# Tuning a minibinder against a bacterial DUF2750 domain-containing protein

The starting design is a 71-residue minibinder that lays one of its strands alongside a strand of its target, a bacterial DUF2750 domain-containing protein.

Target sequence: MPYKMNPQQFDAVLALSSADRSSHFVGKVADWGQLWGVKNDLGWLVPITPEDLEYFPVWPHPEYAQKIVDEHFPGHHAVEIALEEFLSHWLPTFEADNVKVAVFPNKEWVFWVMEPADLAQCLRDEAAQYE

Starting design: HLFEGEVNILPNITVIVDGDNYTVFVVEDGKVVEVPITHVVKDDDITIWFKAKEGDRLVPKEVKFRFLPDN

Folding the sequences together gives this model.
Amino acid sequence: MPYKMNPQQFDAVLALSSADRSSHFVGKVADWGQLWGVKNDLGWLVPITPEDLEYFPVWPHPEYAQKIVDEHFPGHHAVEIALEEFLSHWLPTFEADNVKVAVFPNKEWVFWVMEPADLAQCLRDEAAQYE
Amino acid sequence: HLFEGEVNILPNITVIVDGDNYTVFVVEDGKVVEVPITHVVKDDDITIWFKAKEGDRLVPKEVKFRFLPDN
């Protein structure tokens, strides 16, 4: 179950800077143990920059992921990734494959780019506060 | 220098993927407009070349992505 979202919270968080949205992502994901990528029938979306940088977009809530992907890649849907699997499997695989993490893209597809290992450390450090 | 946000791969671009068929829309003068695709390169990733308006001329542009299978 994703955390409860209301329209005012939805709009306010999307209006934050990319740095502040990434902090919000880390806090929510560490607290709720869940994050969201987007898929279609072919698999998980991995956009690539003109410089051949591959990145995997993630959001802290399915309503953000779905709203943004509907505007840029219609036909995709938000799918939950458990934080424990993200930390133990996904981020190490991205690190080995040189895939960066696009944390919390907004309506203009602006996001905070992080190395997988750096994001993993941020998430672990934040999660330690709940023990 | 770590990169912070500002990636222009989808600045006002919409990409529809329907099997092997692709459609690209851009926002021009505040309106969503379908743009002509010049060609598609499909191998490990998909590169869609299209033309979009910059001023009075059409300028070649690209959008690139791939999909991670479920397993």
């Amino acid at each position: 179950m994703p955390y409860k979202m209301n329209p005012q919270q939805f709009d306010a968080v999307l209006a934050l800077s990319s740095a502040d949205r990434s902090s919000h992502f880390v806090g929510k994901v560490a607290d709720w143990g869940q994050l969201w990528g987007v898929k279609n029938d072919l698999g998980w979306l991995v956009p690539i920059t003109p410089e051949d940088l591959e990145y995997f977009p993630v959001w802290p809530h399915p309503e953000y992921a779905q709203k943004i992907v509907d505007e840029h890649f219609p036909g995709h849907h938000a799918v939950e990734i458990a934080l424990e699997e993200f930390l133990s499997h996904w981020l190490p695989t991205f690190e080995a494959d040189n895939v960066k993490v696009a944390v919390f893209p907004n309506k203009e597809w602006v996001f905070w780019v992080m190395e997988p290992a750096d994001l993993a450390q941020c998430l672990r450090d934040e999660a330690a506060q709940y023990e | 220098h770590l990169f912070e946000g500002e990636v222009n791969i989808l600045p006002n671009i919409t990409v529809i993927v329907d099997g092997d068929n692709y459609t690209v829309f851009v926002v021009e003068d505040g309106k969503v407009v379908e743009v002509p695709i010049t060609h598609v390169v499909k191998d490990d990733d998909i590169t869609i070349w299209f033309k979009a308006k910059e001023g009075d001329r059409l300028v070649p542009k690209e959008v690139k992505f791939r999909f991670l299978p479920d397993n």

All structures and binding changes described here are computational predictions, not experimental observations.

In the binder's seventh strand, Lys64, Arg66 and Leu68 form backbone hydrogen bonds with target Ile48, Val46 and Trp44, respectively. Salt bridges join binder Lys64, Arg66 and Asp70 to target Asp52, Glu54 and Lys39. Binder Phe65 rests on target Phe73, and binder Phe67 lies against target Asn40, Leu42, Gly43 and Leu45. The binder's second strand runs past target residues 71–74, while its N-terminal segment covers target Phe111, Trp112 and Val113.

Each variant is built on, and compared with, the best design so far, called the parent sequence.

## 1. F65Y and R66N

This variant underperforms the parent sequence severely in silico, and no reliable complex is predicted. Tyrosine adds a hydroxyl to the ring that meets target Phe73, while asparagine lacks the charge and reach to pair with target Glu54. Either mutation could be responsible.

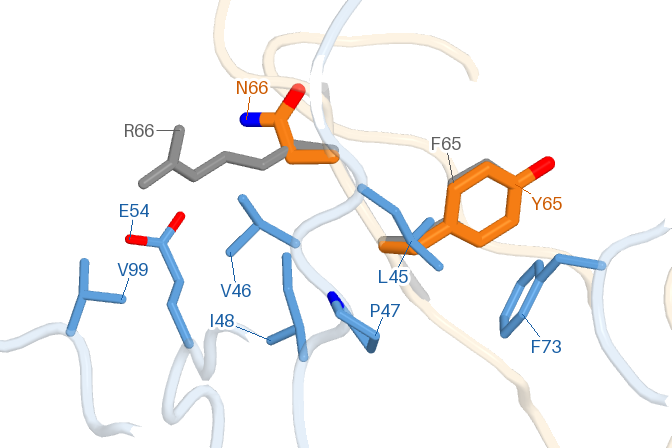
F65Y and R66N near target Val46, Glu54 and Phe73, with old side chains gray, new ones orange and target residues blue. Throughout, dashed lines are the polar contacts of just the one model drawn; some don't hold up in repeat predictions, and the text doesn't count them.

## 2. E62V and F65R

In silico, the pair underperforms by a wide margin. Binder Glu62 only grazes target Pro50, whereas Phe65 sits against target Phe73. Placing a charge at that aromatic contact seems the likelier problem, although the variant's position on the target is uncertain.

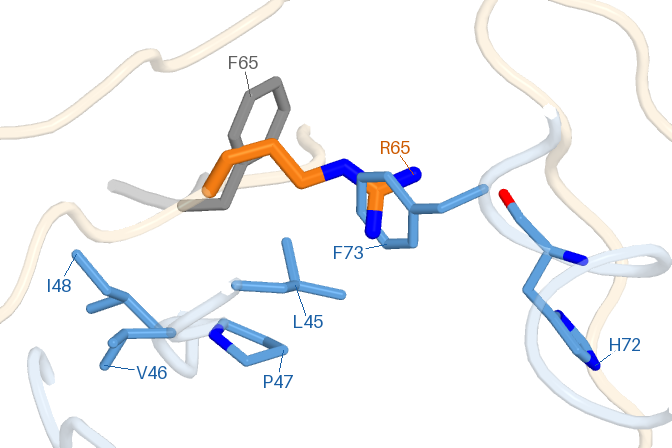
F65R, overlaid on the parent's pose, near target Leu45, Pro47 and Phe73.

## 3. E4V, F67N and P69L

These mutations underperform heavily in silico, leaving no dependable docking arrangement. In the parent, Glu4 contacts target Trp112 and Pro69 brushes target Leu42 and Gly43. A small, polar asparagine probably cannot replace Phe67 against target Leu42 and Leu45, but its effect is not isolated.

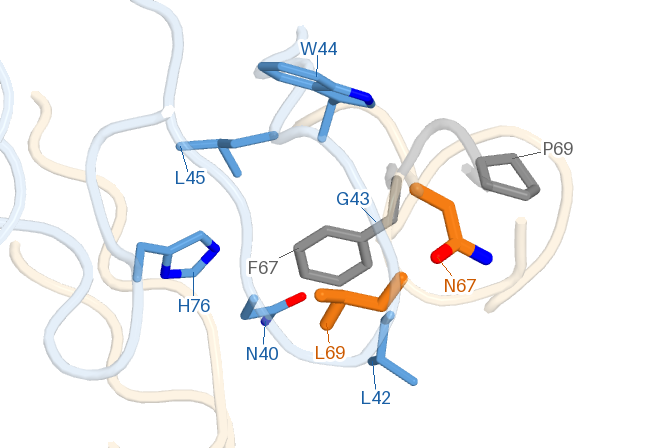
F67N and P69L, overlaid on the parent's pose, near target Leu42, Gly43 and Leu45.

## 4. G5E, I13N and R66I

The variant greatly underperforms in silico and cannot be placed with confidence. Isoleucine at 66 forfeits the salt bridge to target Glu54. The other mutations add charge near target Trp112 and polarity beside target His72, and may also contribute.

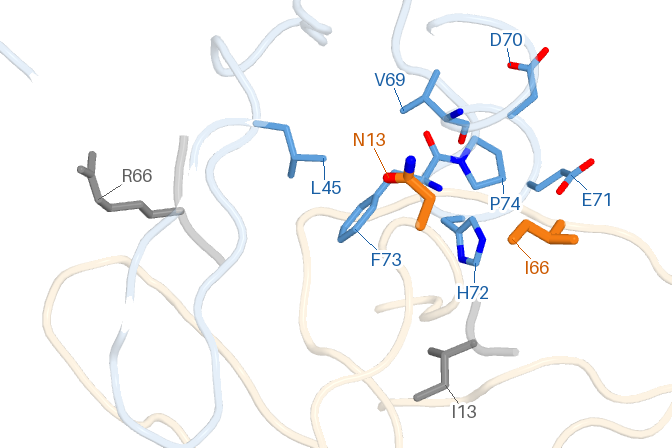
R66I and I13N, overlaid on the parent's pose, with target Leu45, His72 and Phe73.

## 5. F65G

On its own, F65G underperforms sharply in silico, with no trustworthy bound model. Glycine removes the ring that meets target Phe73 and makes the pairing strand more flexible. The phenylalanine may therefore supply both packing and strand stability.

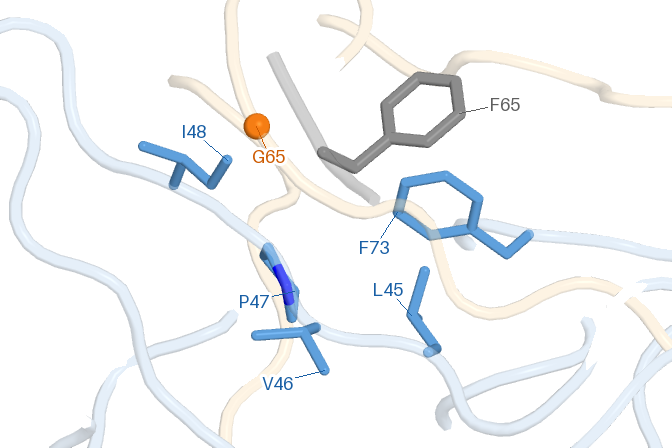
F65G, overlaid on the parent's pose, near target Leu45, Pro47 and Phe73.

## 6. D70A

D70A roughly matches the parent sequence in silico and is not kept. The salt bridge to target Lys39 disappears, and alanine only skims that surface; elsewhere, binder Glu4 gains contact with target Asp118. The bridge appears dispensable, as ion pairs exposed to water often are.

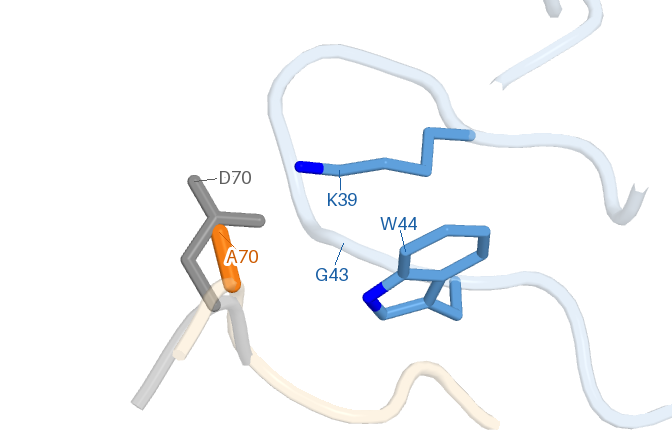
D70A beside target Lys39, Gly43 and Trp44.

## 7. R66K and F67P

Together these underperform drastically in silico, and the binding geometry is unresolved. Lysine retains a positive charge for target Glu54. Proline, however, removes the ring lying against target Leu45 and restricts the backbone, plausibly distorting the paired strand.

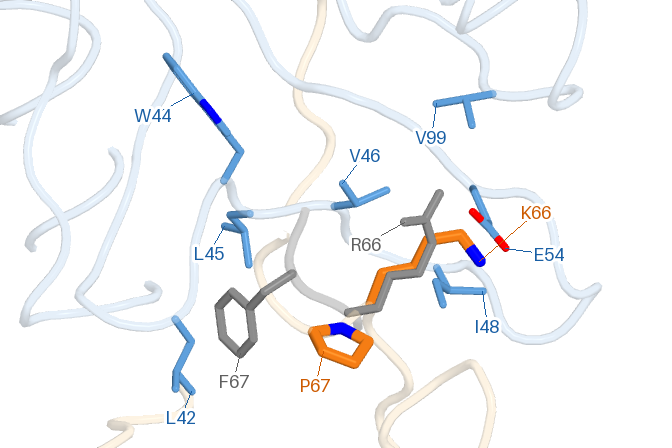
R66K and F67P, overlaid on the parent's pose, near target Leu45, Val46 and Glu54.

## 8. K64L

This single mutation underperforms by a large margin in silico, yielding no convincing complex. Binder Lys64 both lies against target Ile48 and pairs with target Asp52. Leucine can offer nonpolar contact but no charge, which suggests that this salt bridge matters.

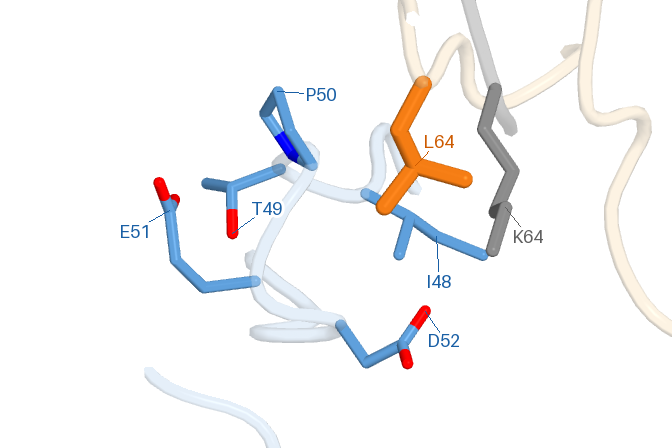
K64L, overlaid on the parent's pose, near target Ile48 and Asp52.

## 9. E4P and F67Y

This variant outperforms the parent sequence in silico. Binder Tyr67 keeps the phenylalanine's contacts, adds packing against target Trp44 and His76, and hydrogen-bonds to target Asn40 and His76. A ring tipped with a hydroxyl seems well suited to this partly polar site. Binder Pro4 touches target Trp112 as glutamate does, and binder Leu68 gains contact with target Phe94. The tyrosine offers the clearer explanation, though neither mutation is tested alone. Both are carried forward.

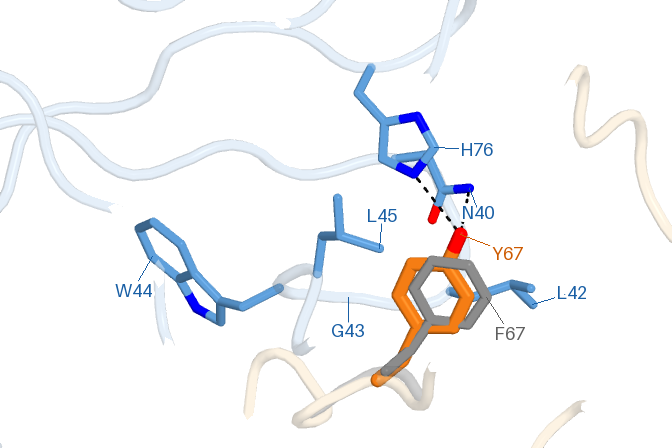
F67Y among target Asn40, Trp44, Leu45 and His76.

## 10. K64Y

Against the new parent sequence, K64Y underperforms severely in silico. Tyrosine preserves the backbone hydrogen bond and packing with target Ile48 and also reaches target Pro50. That extra contact apparently cannot repay the lost salt bridge to target Asp52.

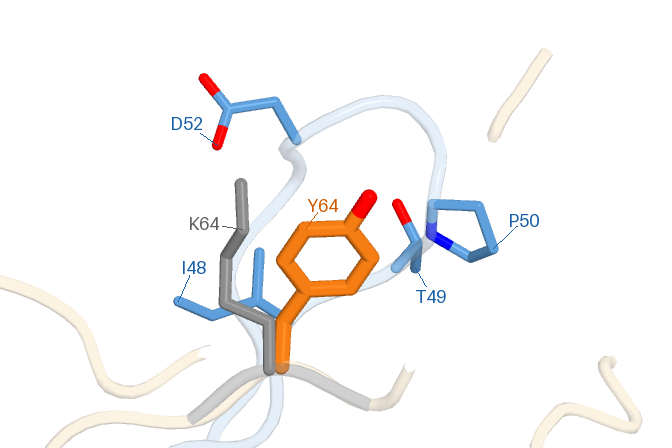
K64Y beside target Ile48, Pro50 and Asp52.

## 11. K64F

Phenylalanine here also underperforms heavily in silico. It keeps the backbone pairing and lies against target Ile48, Thr49 and Pro50, but target Asp52 loses its partner and now sits near the like-charged binder Asp45. Binder Arg66 also loses packing with target Val46. All three uncharged replacements point to a need for positive charge at 64.

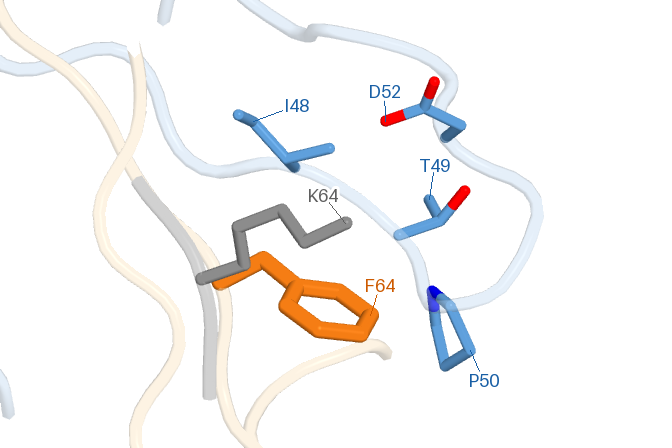
K64F beside target Ile48, Thr49, Pro50 and Asp52.

## 12. L10E, R66H and Y67M

In silico, this combination greatly underperforms, and no reliable pose emerges. Glutamate brings charge to where binder Leu10 meets target Phe73 and Trp109. Histidine is a short, mostly neutral partner for target Glu54, and methionine cannot reproduce the tyrosine's hydrogen bonds. Each could be costly.

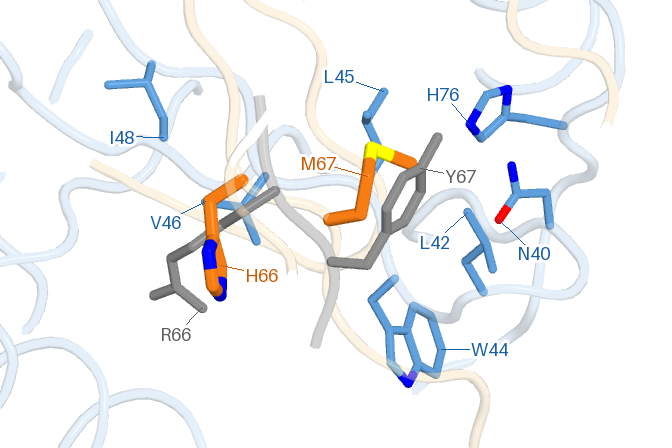
Y67M and R66H, overlaid on the parent's pose, near target Asn40, Val46 and His76.

## 13. P11Y, R66M and Y67M

The trio underperforms sharply in silico, with its placement left uncertain. Binder Pro11 has little contact to lose, though it may shape its loop. The methionines remain capable of packing but lack the groups that engage target Glu54, Asn40 and His76, a plausible source of the decline.

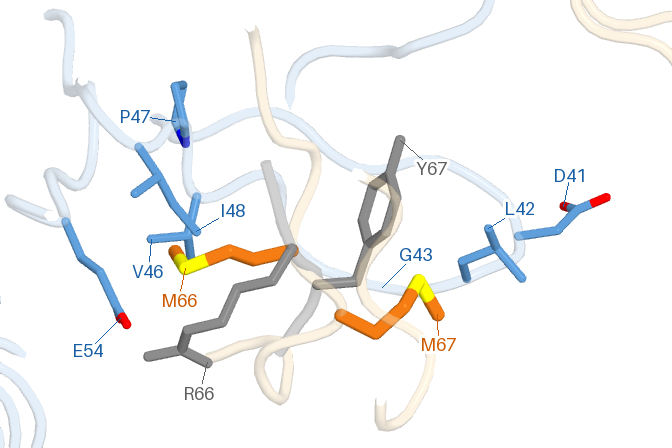
R66M and Y67M, overlaid on the parent's pose, near target Leu42, Val46 and Glu54.

## 14. G5W, I9W and V15H

This variant underperforms in silico, though not drastically. Binder Trp5 keeps its backbone bond to target Val113 and adds packing there and on target Leu53. Binder Trp9, however, trades target Thr49, Tyr55 and Phe111 for Pro50, suggesting that it is too bulky for the original site. Binder His15 loses valine's backbone bond to target His72 and contact with target Phe73, and binder Thr14 slips off target Pro74. The losses seem to outweigh the gain.

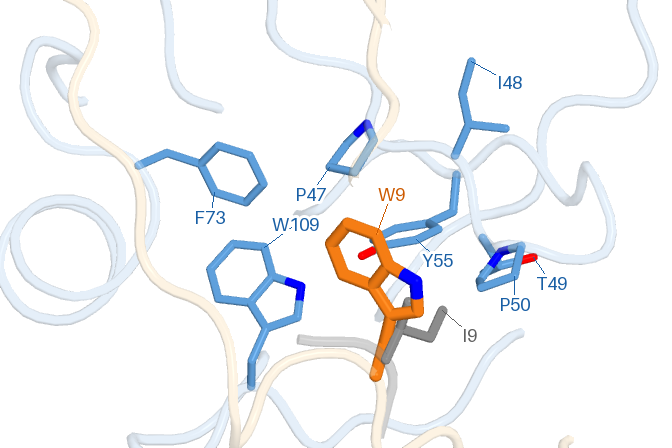
I9W near target Thr49, Pro50 and Tyr55.

## 15. D45I

D45I outperforms the parent sequence in silico and is retained. Both side chains contact target Ile48, but aspartate holds a negative charge close to target Glu54. Isoleucine probably helps by removing that repulsion and offering a nonpolar partner to Ile48. The gain comes even though binder Ile16 and Arg66 lose packing with target Pro74 and Ile48, respectively.

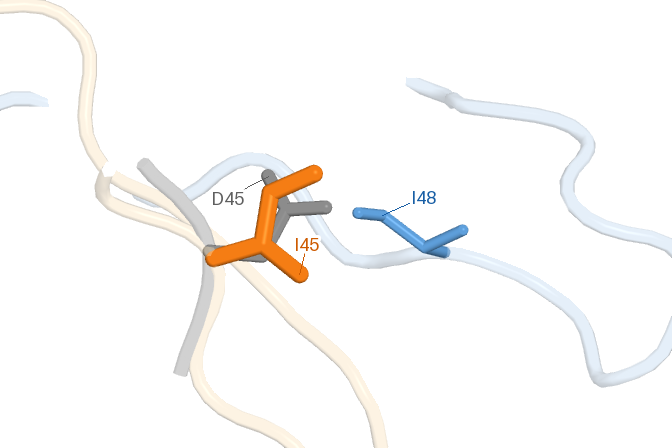
D45I beside target Ile48.

## 16. I9Y, I45W and Y67S

These mutations underperform by a wide margin in silico and give no credible docked structure. Serine has a hydroxyl but lacks the ring that carries it toward target Asn40 and His76. The larger aromatics at binder positions 9 and 45 may also crowd target Tyr55 and Ile48.

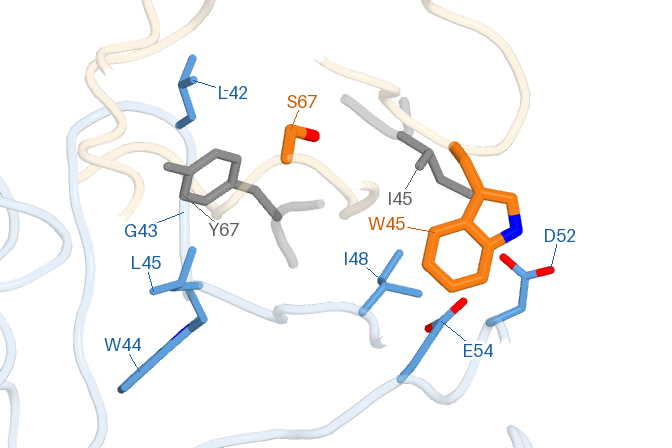
Y67S and I45W, overlaid on the parent's pose, near target Leu42, Leu45 and Ile48.

## 17. N8S, I9A and E62V

In silico, this combination outperforms the parent sequence, and all three mutations are kept. Binder Ala9 gives up target Thr49 but still contacts target Tyr55 and Phe111, and it gains a backbone hydrogen bond to target Trp109. A smaller side chain may let the backbones approach more closely. Binder Val62 settles against target Pro50, which glutamate only grazes, while Ser8 has less contact with target Val110 than asparagine does. The individual contributions cannot be separated.

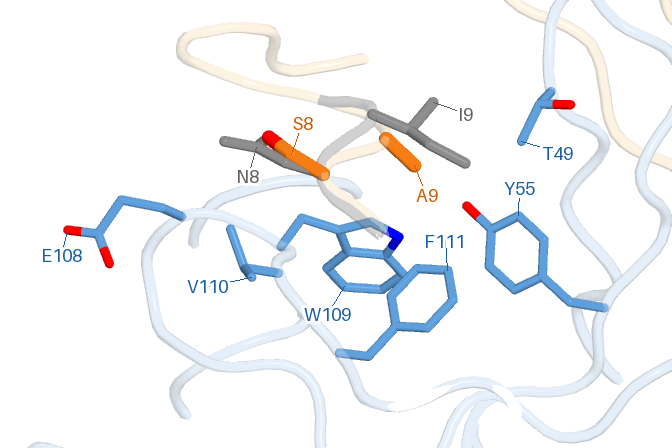
I9A and N8S near target Tyr55, Trp109, Val110 and Phe111.

## 18. K64V, R66E and D70N

The variant underperforms severely in silico, without a well-defined complex. The mutations remove the charged partners of target Asp52, Glu54 and Lys39, and binder Glu66 would face a like charge in Glu54. Since D70A is tolerated, positions 64 and 66 are the likelier causes.

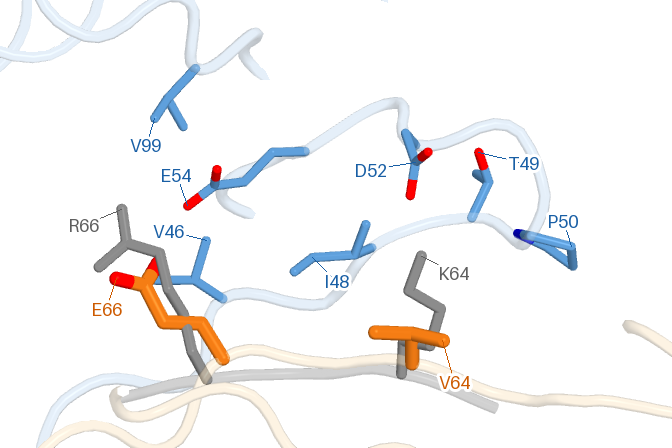
K64V and R66E, overlaid on the parent's pose, near target Ile48, Asp52 and Glu54.

## 19. L10W, T14N and Y67V

This set underperforms heavily in silico, and its bound arrangement is unclear. Valine lacks both the ring and the hydroxyl of binder Tyr67. Tryptophan may overfill the leucine's site at target Phe73 and Trp109, and asparagine may disturb the threonine's hydrogen bond to the backbone of target Glu71.

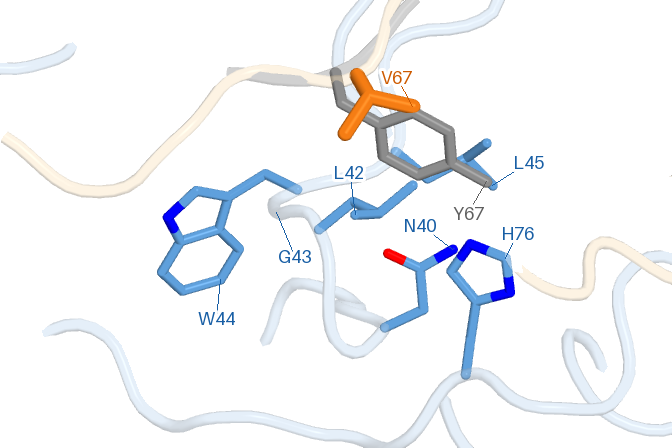
Y67V among target Asn40, Leu45 and His76.

## The final design and what the target favors

Variant 17 is the best overall. Carrying E4P, N8S, I9A, D45I, E62V and F67Y, it far outperforms the starting design in silico, and its interface is predicted with confidence.

Final design: HLFPGEVSALPNITVIVDGDNYTVFVVEDGKVVEVPITHVVKDDIITIWFKAKEGDRLVPKVVKFRYLPDN

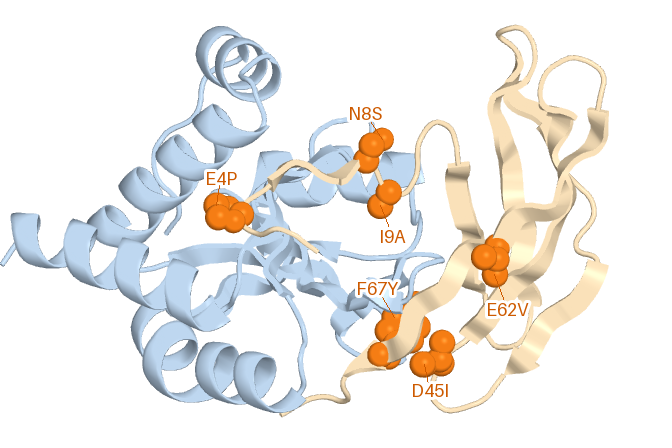
The final complex, with the target pale blue, the binder pale orange and side chains that differ from the start as orange spheres.

The predictions favor a binder strand, residues 64–68, paired with target residues 44–48. Along it, they favor Lys64 opposite target Asp52, Phe65 against target Leu45 and Phe73, Arg66 opposite target Glu54, and Tyr67 reaching target Asn40 and His76. Single mutations support the choices at 64 and 65, whereas the evidence at 66 and 67 comes from combinations. Binder Leu68, never varied, supplies nonpolar contact with target Trp44, Val46 and Phe56.

Around this strand, the modelled preference is for isoleucine over aspartate at binder position 45 and, less certainly, a small residue at 9, leucine at 10, and valine at 15 and 62. Backbone hydrogen bonds to target His72, Trp109, Phe111 and Val113 extend the interface, while the charge at binder position 70 appears optional.

The predictions disfavor acidic side chains near target Asp52 and Glu54, exchanging the charge at binder position 64 for hydrophobic bulk, removing the rings at 65 or 67, and placing large aromatics at 9.